Target, a bacterial DUF1311 domain-containing protein: MRFACLLMAGCLGTVALQVQAATGYSQEYIQCMNFSYGKTAKLQKCVKKELKAQNKRLKKNYKTYLELNAGYRNNIRDQHTVWQRKLSQQCKLTMNTQYAQIKQGQCALEMVKDQANLYQSRSYRAGV

Starting antibody Fv, with heavy (HC) and light (LC) chains each numbered sequentially: VH: QVQLVQSGAEVKKPGASVKVSCKASGYTFTDYIIHWVRQAPGQGLEWMGLIDPRKGKTKYHQNFKDRVTMTRDTSISTAYMELSRLRSDDTAVYYCARPEGPYMTLGPLPYWGQGTTVTVSS VL: DIVMSQSPSSLSASVGDRVTITCKSSQSVSLYKNAGDELAWYQQKPGKSPKLLILWASNLQSGVPDRFSGSGSGTDFTLTISSLQPEDFATYYCQQDLRLPTFGQGTKLEIK

Structure prediction before any mutation:
Amino acid sequence: MRFACLLMAGCLGTVALQVQAATGYSQEYIQCMNFSYGKTAKLQKCVKKELKAQNKRLKKNYKTYLELNAGYRNNIRDQHTVWQRKLSQQCKLTMNTQYAQIKQGQCALEMVKDQANLYQSRSYRAGV
Amino acid sequence: QVQLVQSGAEVKKPGASVKVSCKASGYTFTDYIIHWVRQAPGQGLEWMGLIDPRKGKTKYHQNFKDRVTMTRDTSISTAYMELSRLRSDDTAVYYCARPEGPYMTLGPLPYWGQGTTVTVSS
Amino acid sequence: DIVMSQSPSSLSASVGDRVTITCKSSQSVSLYKNAGDELAWYQQKPGKSPKLLILWASNLQSGVPDRFSGSGSGTDFTLTISSLQPEDFATYYCQQDLRLPTFGQGTKLEIK
């Protein structure tokens, strides 16, 4: 629920962190997908925009993760490289159709979102 | 270099209490969680709880929550675990341990105290 | 609590042997569908504190020899010692920290 995000905290340049709380996807992405009514061109735009946002979030969370876990910096870099290879292998474009491009984008989006969440969680492991 | 130095061995009677100390050095004490883990003779490791030294906030395993109190004194960088109403099956080595990173409540535990043997016998 | 079950309870092996210890959790210890196994392995020698060997299922702790390796995901995990050395005589524990930390019962490794 993002009702408190309008308390002007959501207006800052770093506010992407607020919109990722529950699923890791932005509310804008969820609404975009719901309001596309199955039109493939609109679905593709929703995925592309969210993937751009999640890649930015991943880069930020990766940087923070390295800074807070300096004793494991080399291990973290190696794991990130392995993950990048896994992303490329799992989310290959199999055909040059709009549906295949949407499926590839959704594959990448889920992996990027999960990795950004992982780096955030391991940086700040709160809440037992 | 991170170091956790615990208080010496204790012998107690059933029904008594024991308070084990864990003095931290080589890092900023208030930035890192302290975990407490025990090990009965010939047995495995049993997690008891943790304390956030900054605010004194604790989380206890349900098996101990009625008998354990974890505290700290930030002025001397020391954590404490007190176990009351001791029974013979509380005989164990008690360890304090710390995660690698600041702000880390859970995570791998690379730093351990040397252990404190508590013996409960009639 | 997440129950961690180790196998075997004990084993004997010779110097140079390849040793495998397994750990099974009662539920997934992954943080996310595609990432984040919160599983550690510890070595403990008699009268000593536990020593962290492996974190995040497969990452080697600093200063640990590379004959130690970890693998697995979700609920099934393995610690491997590729060529057993005399100093590897110890008890080994797996531990999850996805939730309240719990340890396996231990595997005692004896060297002939």

No binder described here was made or assayed; all structures and binding effects are predictions.

## Mutant 1: LC Asp97

Our model estimated that swapping LC aspartate 97 to isoleucine left binding about the same. In CDR-L3, the Asp97 backbone had hydrogen-bonded to target Arg125, which isoleucine only grazed. A new bond from the HC Leu106 backbone to that arginine may have offset this and the packing lost at target Ile76, Ser121 and Val128. The starting design remained the running best.

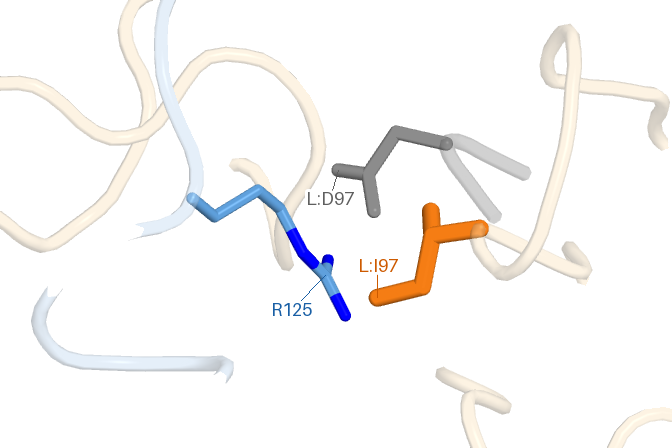
LC aspartate 97 (gray) to isoleucine (orange), beside target Arg125 (blue). In every panel, a dashed line is a polar contact in that particular model; the description keeps to bonds found in a majority of the models.

## Mutant 2: LC Glu38

LC glutamate 38 to proline was expected to weaken the complex and was not kept. This CDR-L1 glutamate had formed salt bridges with target Arg122 and Arg125. The mutant could not be placed reliably, but losing the negative charge opposite these arginines was a likely cost.

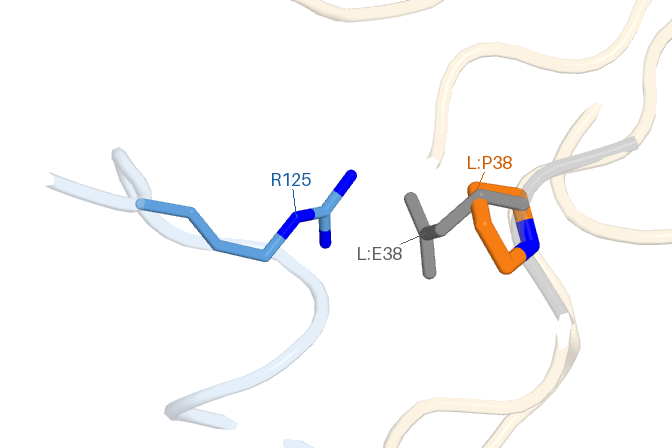
LC glutamate 38 to proline, with target Arg125 and the old binder overlaid on the new pose.

## Mutant 3: LC Tyr32

For the LC tyrosine 32 to arginine mutant, predicted affinity fell far below the running best. From CDR-L1, Tyr32 had lain along a target helix at Asp114, Asn117, Leu118 and Ser121, hydrogen-bonding to Ser121 and the Asn117 backbone. The new binding mode was uncertain, but a flexible, charged chain probably could not replace a flat ring tipped with a hydroxyl. Tyrosine stayed.

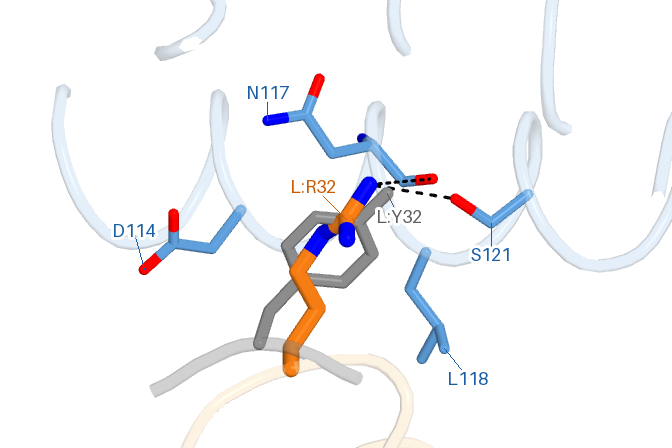
LC tyrosine 32 to arginine, with target Asp114, Asn117, Leu118 and Ser121.

## Mutant 4: LC Asn34

The sequence containing LC asparagine 34 to arginine was predicted to bind more loosely and was set aside. Asn34, in CDR-L1, had hydrogen-bonded to target Asp114 through both side chain and backbone. Although arginine can pair with aspartate, no dependable structure emerged, suggesting that the short amide's fit mattered more than opposite charge.

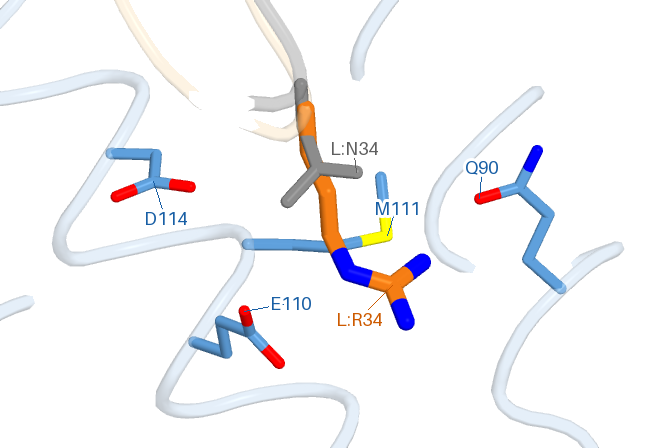
LC asparagine 34 to arginine, with target Gln90, Glu110, Met111 and Asp114.

## Mutant 5: HC Gly101

With the running best as the baseline, HC glycine 101 to lysine sharply lowered computed affinity. This CDR-H3 glycine had made no consistent contact with the target, and the mutant's placement was unresolved, so contacts did not explain the loss. The loop may have needed glycine's small size or backbone freedom. The swap was dropped.

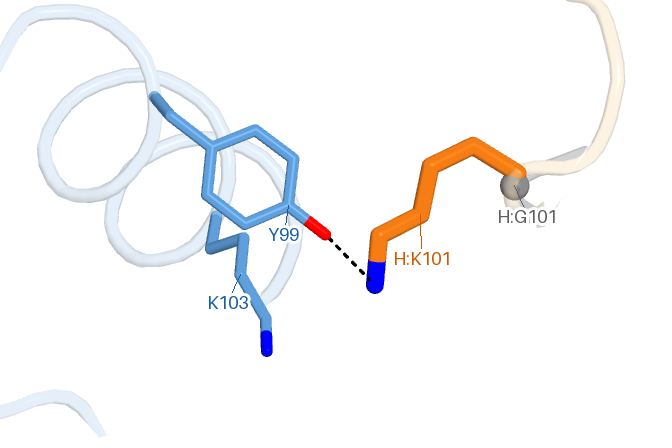
HC glycine 101 to lysine, with target Tyr99 and Lys103 and the old binder overlaid on the new pose.

## Mutant 6: LC Leu98

The LC leucine 98 to methionine mutant was modelled as about as good a binder as the running best. The CDR-L3 leucine had only brushed target Arg125, and methionine found no lasting partner. Neither hydrophobic side chain appeared to contribute much, and leucine was retained.

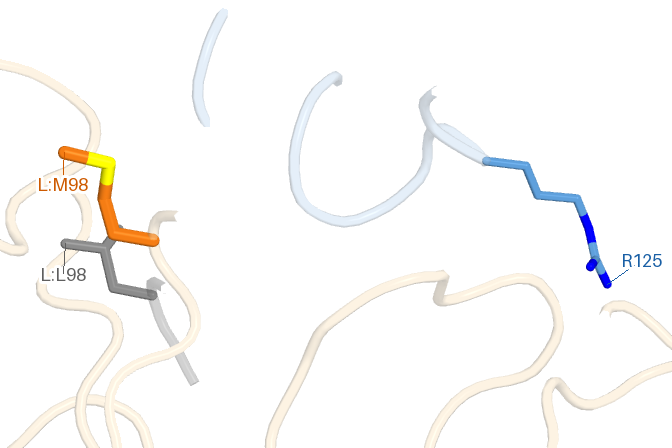
LC leucine 98 to methionine, beside target Arg125.

## Mutant 7: HC Lys59

Our model estimated that HC lysine 59 to methionine made little difference to binding. From CDR-H2, either residue rested against target Val128, which suggested that this contact used the nonpolar length of the side chain and did not need a charge. The swap was not carried forward.

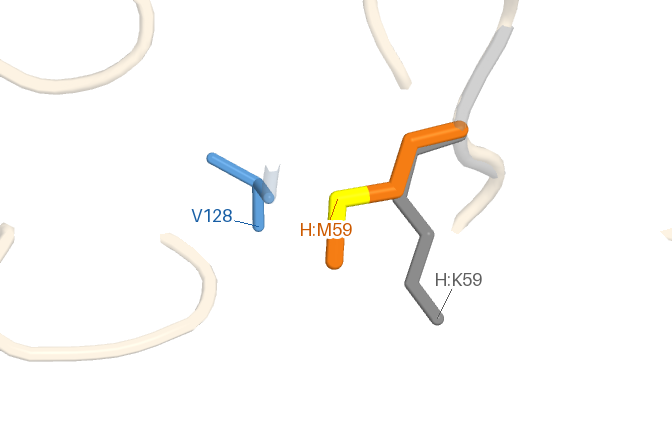
HC lysine 59 to methionine, with target Val128 and the old binder overlaid on the new pose.

## Mutant 8: LC Tyr32

LC tyrosine 32 to glycine was expected to weaken the complex severely and was discarded. The mutant's geometry was uncertain, but glycine has no side chain to cover the target helix or hydrogen-bond to Asn117 and Ser121 there. Together with the arginine result, this pointed to a need for the tyrosine itself, since both a long replacement and a minimal one fared badly.

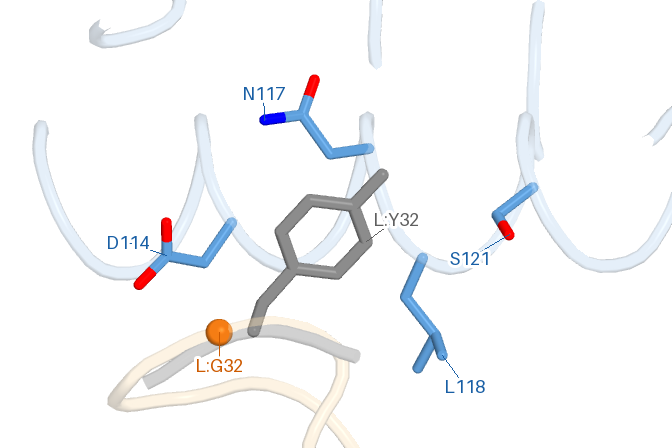
LC tyrosine 32 to glycine, with target Asp114, Asn117, Leu118 and Ser121.

## Mutant 9: HC Glu100

For the HC glutamate 100 to methionine mutant, predicted affinity rose. The CDR-H3 glutamate had leaned on Tyr72, in a target loop, without a salt bridge to the target. Methionine kept that contact, although LC Leu55 lost its own with the same tyrosine. A nonpolar side chain probably suited the aromatic ring better and avoided the cost of stripping water from a carboxylate. This mutant became the running best.

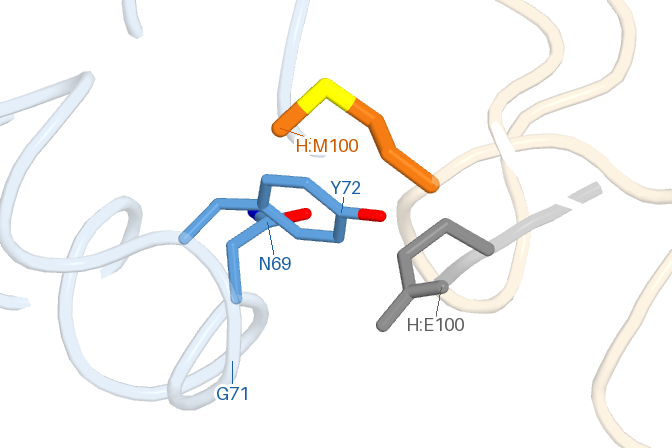
HC glutamate 100 to methionine, with target Asn69, Gly71 and Tyr72.

## Mutant 10: LC Glu38

The sequence containing LC glutamate 38 to tryptophan was predicted to bind far more loosely, and it yielded no trustworthy arrangement on the target. Like proline, tryptophan could not form salt bridges with target Arg122 and Arg125, and its bulk may have added crowding. Glutamate was kept.

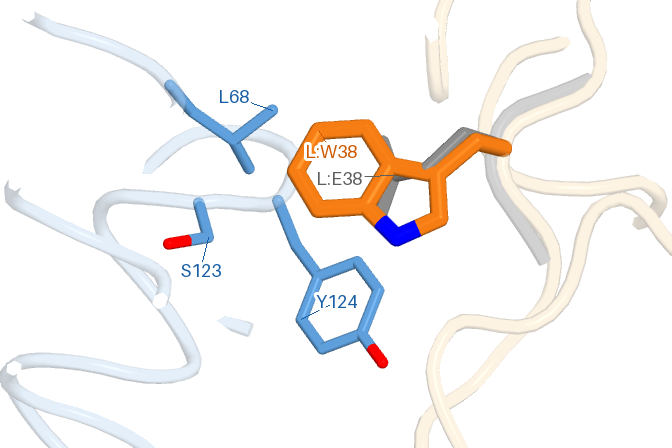
LC glutamate 38 to tryptophan, with target Leu68, Ser123 and Tyr124 and the old binder overlaid on the new pose.

## Mutant 11: LC Gln61

Against the running best, LC glutamine 61 to tyrosine greatly lowered computed affinity and was not adopted. Both residues, in CDR-L2, made only glancing contact with target Tyr72 and Asn75, so local contacts did not account for the drop. However, the binder shifted, and HC Thr105 lost its packing against target Val128. The larger ring may have disturbed how the whole Fv sat.

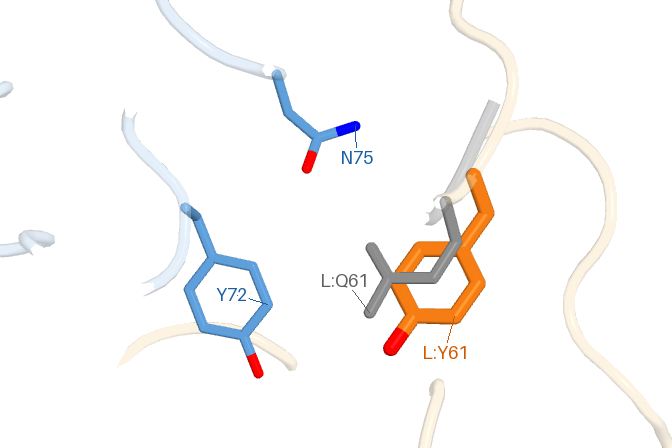
LC glutamine 61 to tyrosine, with target Tyr72 and Asn75.

## Mutant 12: HC Pro102 and LC Asn59

The mutant combining HC proline 102 to lysine with LC asparagine 59 to serine was predicted to be a better binder than the running best, and replaced it. In CDR-H3, Pro102 had scarcely reached target Leu68 and Asn69. Lys102 settled against Leu68 and formed a backbone-to-backbone hydrogen bond with it, perhaps because lysine has the amide hydrogen and flexibility that proline lacks.

In CDR-L2, Asn59 had rested on target Asn75 and hydrogen-bonded to its side chain and backbone. The smaller serine kept the side-chain bond and lay against target Gln79 instead. Elsewhere, LC Leu31 gained contact with target Ser121, LC Leu55 returned to target Tyr72, and LC Gln61 hydrogen-bonded to that tyrosine. Neither swap was tried alone, so neither could be given the credit.

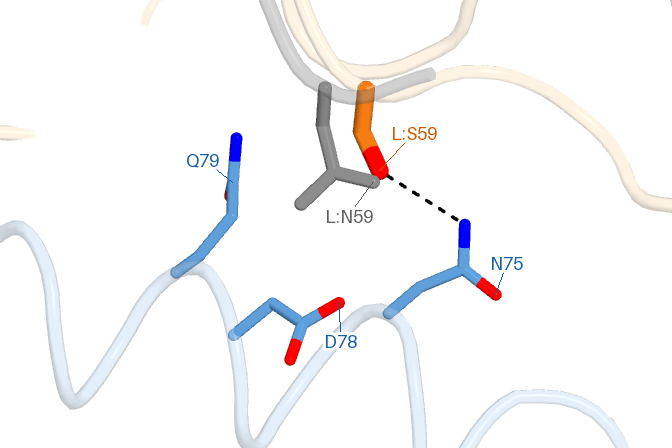
LC asparagine 59 to serine, with target Asn75, Asp78 and Gln79.

## Mutant 13: HC Tyr103

Our model estimated that HC tyrosine 103 to serine diminished binding. The CDR-H3 tyrosine had pressed against target Leu68, whereas serine only skimmed target Ser123, Tyr124 and Arg125. Serine was probably too small and polar to cover the leucine, and tyrosine stayed.

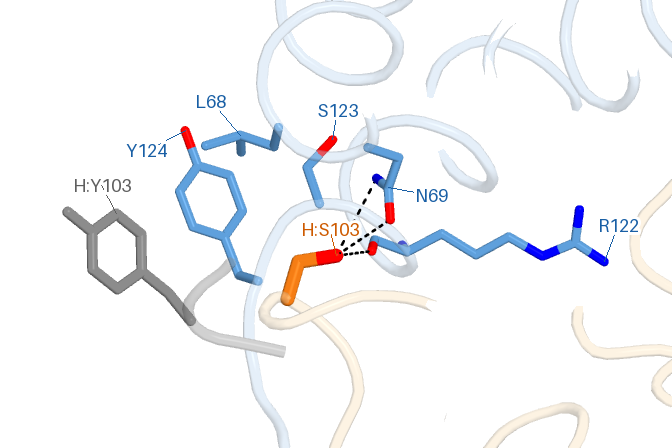
HC tyrosine 103 to serine, with target Leu68, Asn69, Arg122, Ser123 and Tyr124.

## Mutant 14: LC Leu31

LC leucine 31 to aspartate was expected to leave the strength of the complex roughly unchanged. The CDR-L1 leucine had contacted target Leu118 and Ser121, and aspartate kept only Leu118. LC Tyr32 also lost its hold on Ser121, and LC Leu98 its backbone bond to target Arg125. In apparent compensation, LC Lys33 and Asn34 gained contacts with target Glu110, as did LC Glu38 with Arg125. The running best was unchanged.

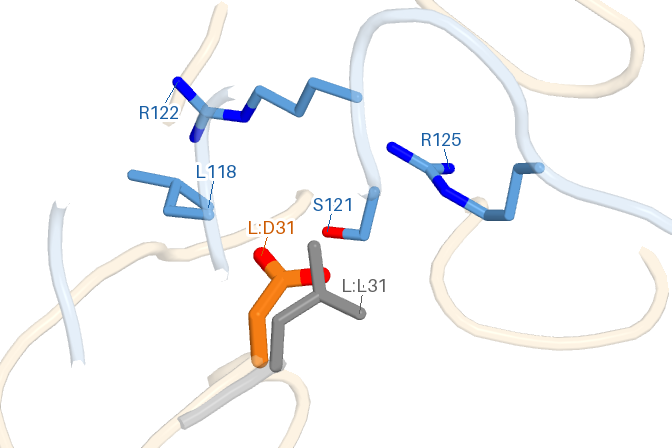
LC leucine 31 to aspartate, with target Leu118, Ser121, Arg122 and Arg125.

## Mutant 15: LC Arg99

For the LC arginine 99 to tryptophan mutant, predicted affinity rose above the running best. The CDR-L3 arginine had made only marginal contact with target Arg125, a residue of like charge. Tryptophan lay against target Gly127 and Val128, plausibly adding nonpolar contact while relieving repulsion. HC Thr105 also gained packing against target Tyr124, and LC Asn34 a hydrogen bond to target Glu110. The swap was kept.

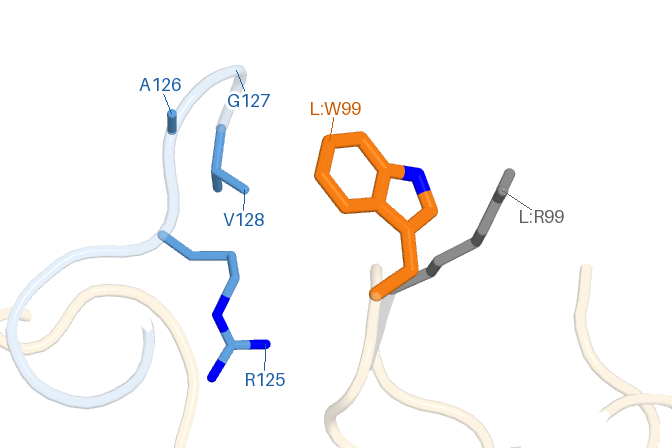
LC arginine 99 to tryptophan, with target Arg125, Ala126, Gly127 and Val128.

## Final design and target preferences

The best design overall combined HC glutamate 100 to methionine, HC proline 102 to lysine, LC asparagine 59 to serine and LC arginine 99 to tryptophan. It was predicted to bind far better than the starting design, with a confidently modelled interface.

Final sequence: VH: QVQLVQSGAEVKKPGASVKVSCKASGYTFTDYIIHWVRQAPGQGLEWMGLIDPRKGKTKYHQNFKDRVTMTRDTSISTAYMELSRLRSDDTAVYYCARPMGKYMTLGPLPYWGQGTTVTVSS VL: DIVMSQSPSSLSASVGDRVTITCKSSQSVSLYKNAGDELAWYQQKPGKSPKLLILWASSLQSGVPDRFSGSGSGTDFTLTISSLQPEDFATYYCQQDLWLPTFGQGTKLEIK

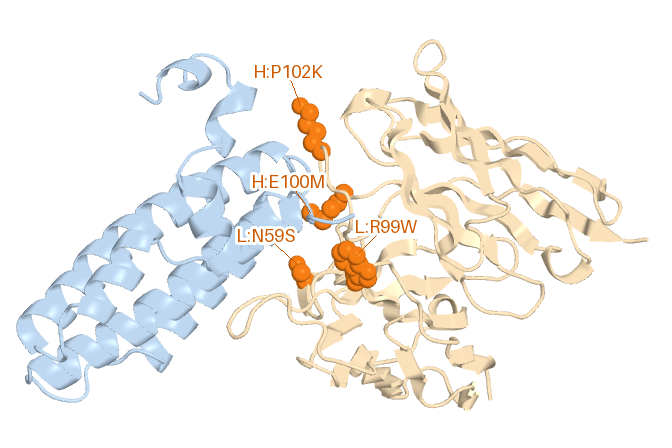
The final complex, with the target pale blue, the binder pale orange and side chains that differ from the start as orange spheres.

Along the target helix from Glu110 to Arg122, the predictions favored tyrosine at LC 32, a short amide at LC 34 facing target Asp114, and an acid at LC 38 facing target Arg122. On the neighboring surfaces they favored nonpolar or aromatic side chains: HC Met100 on target Tyr72, HC Tyr103 on target Leu68, and LC Trp99 on target Gly127 and Val128. HC Lys102 and LC Ser59, hydrogen-bonded to target Leu68 and Asn75 respectively, were favored as a pair. LC Trp56 also made broad contact but was never varied.

HC 59 and LC 31, 97 and 98 each tolerated the swap tried there without clear benefit. The predictions argued against removing the rings of LC Tyr32 or HC Tyr103, losing the charge of LC Glu38, or placing larger side chains at LC Asn34, LC Gln61 or HC Gly101.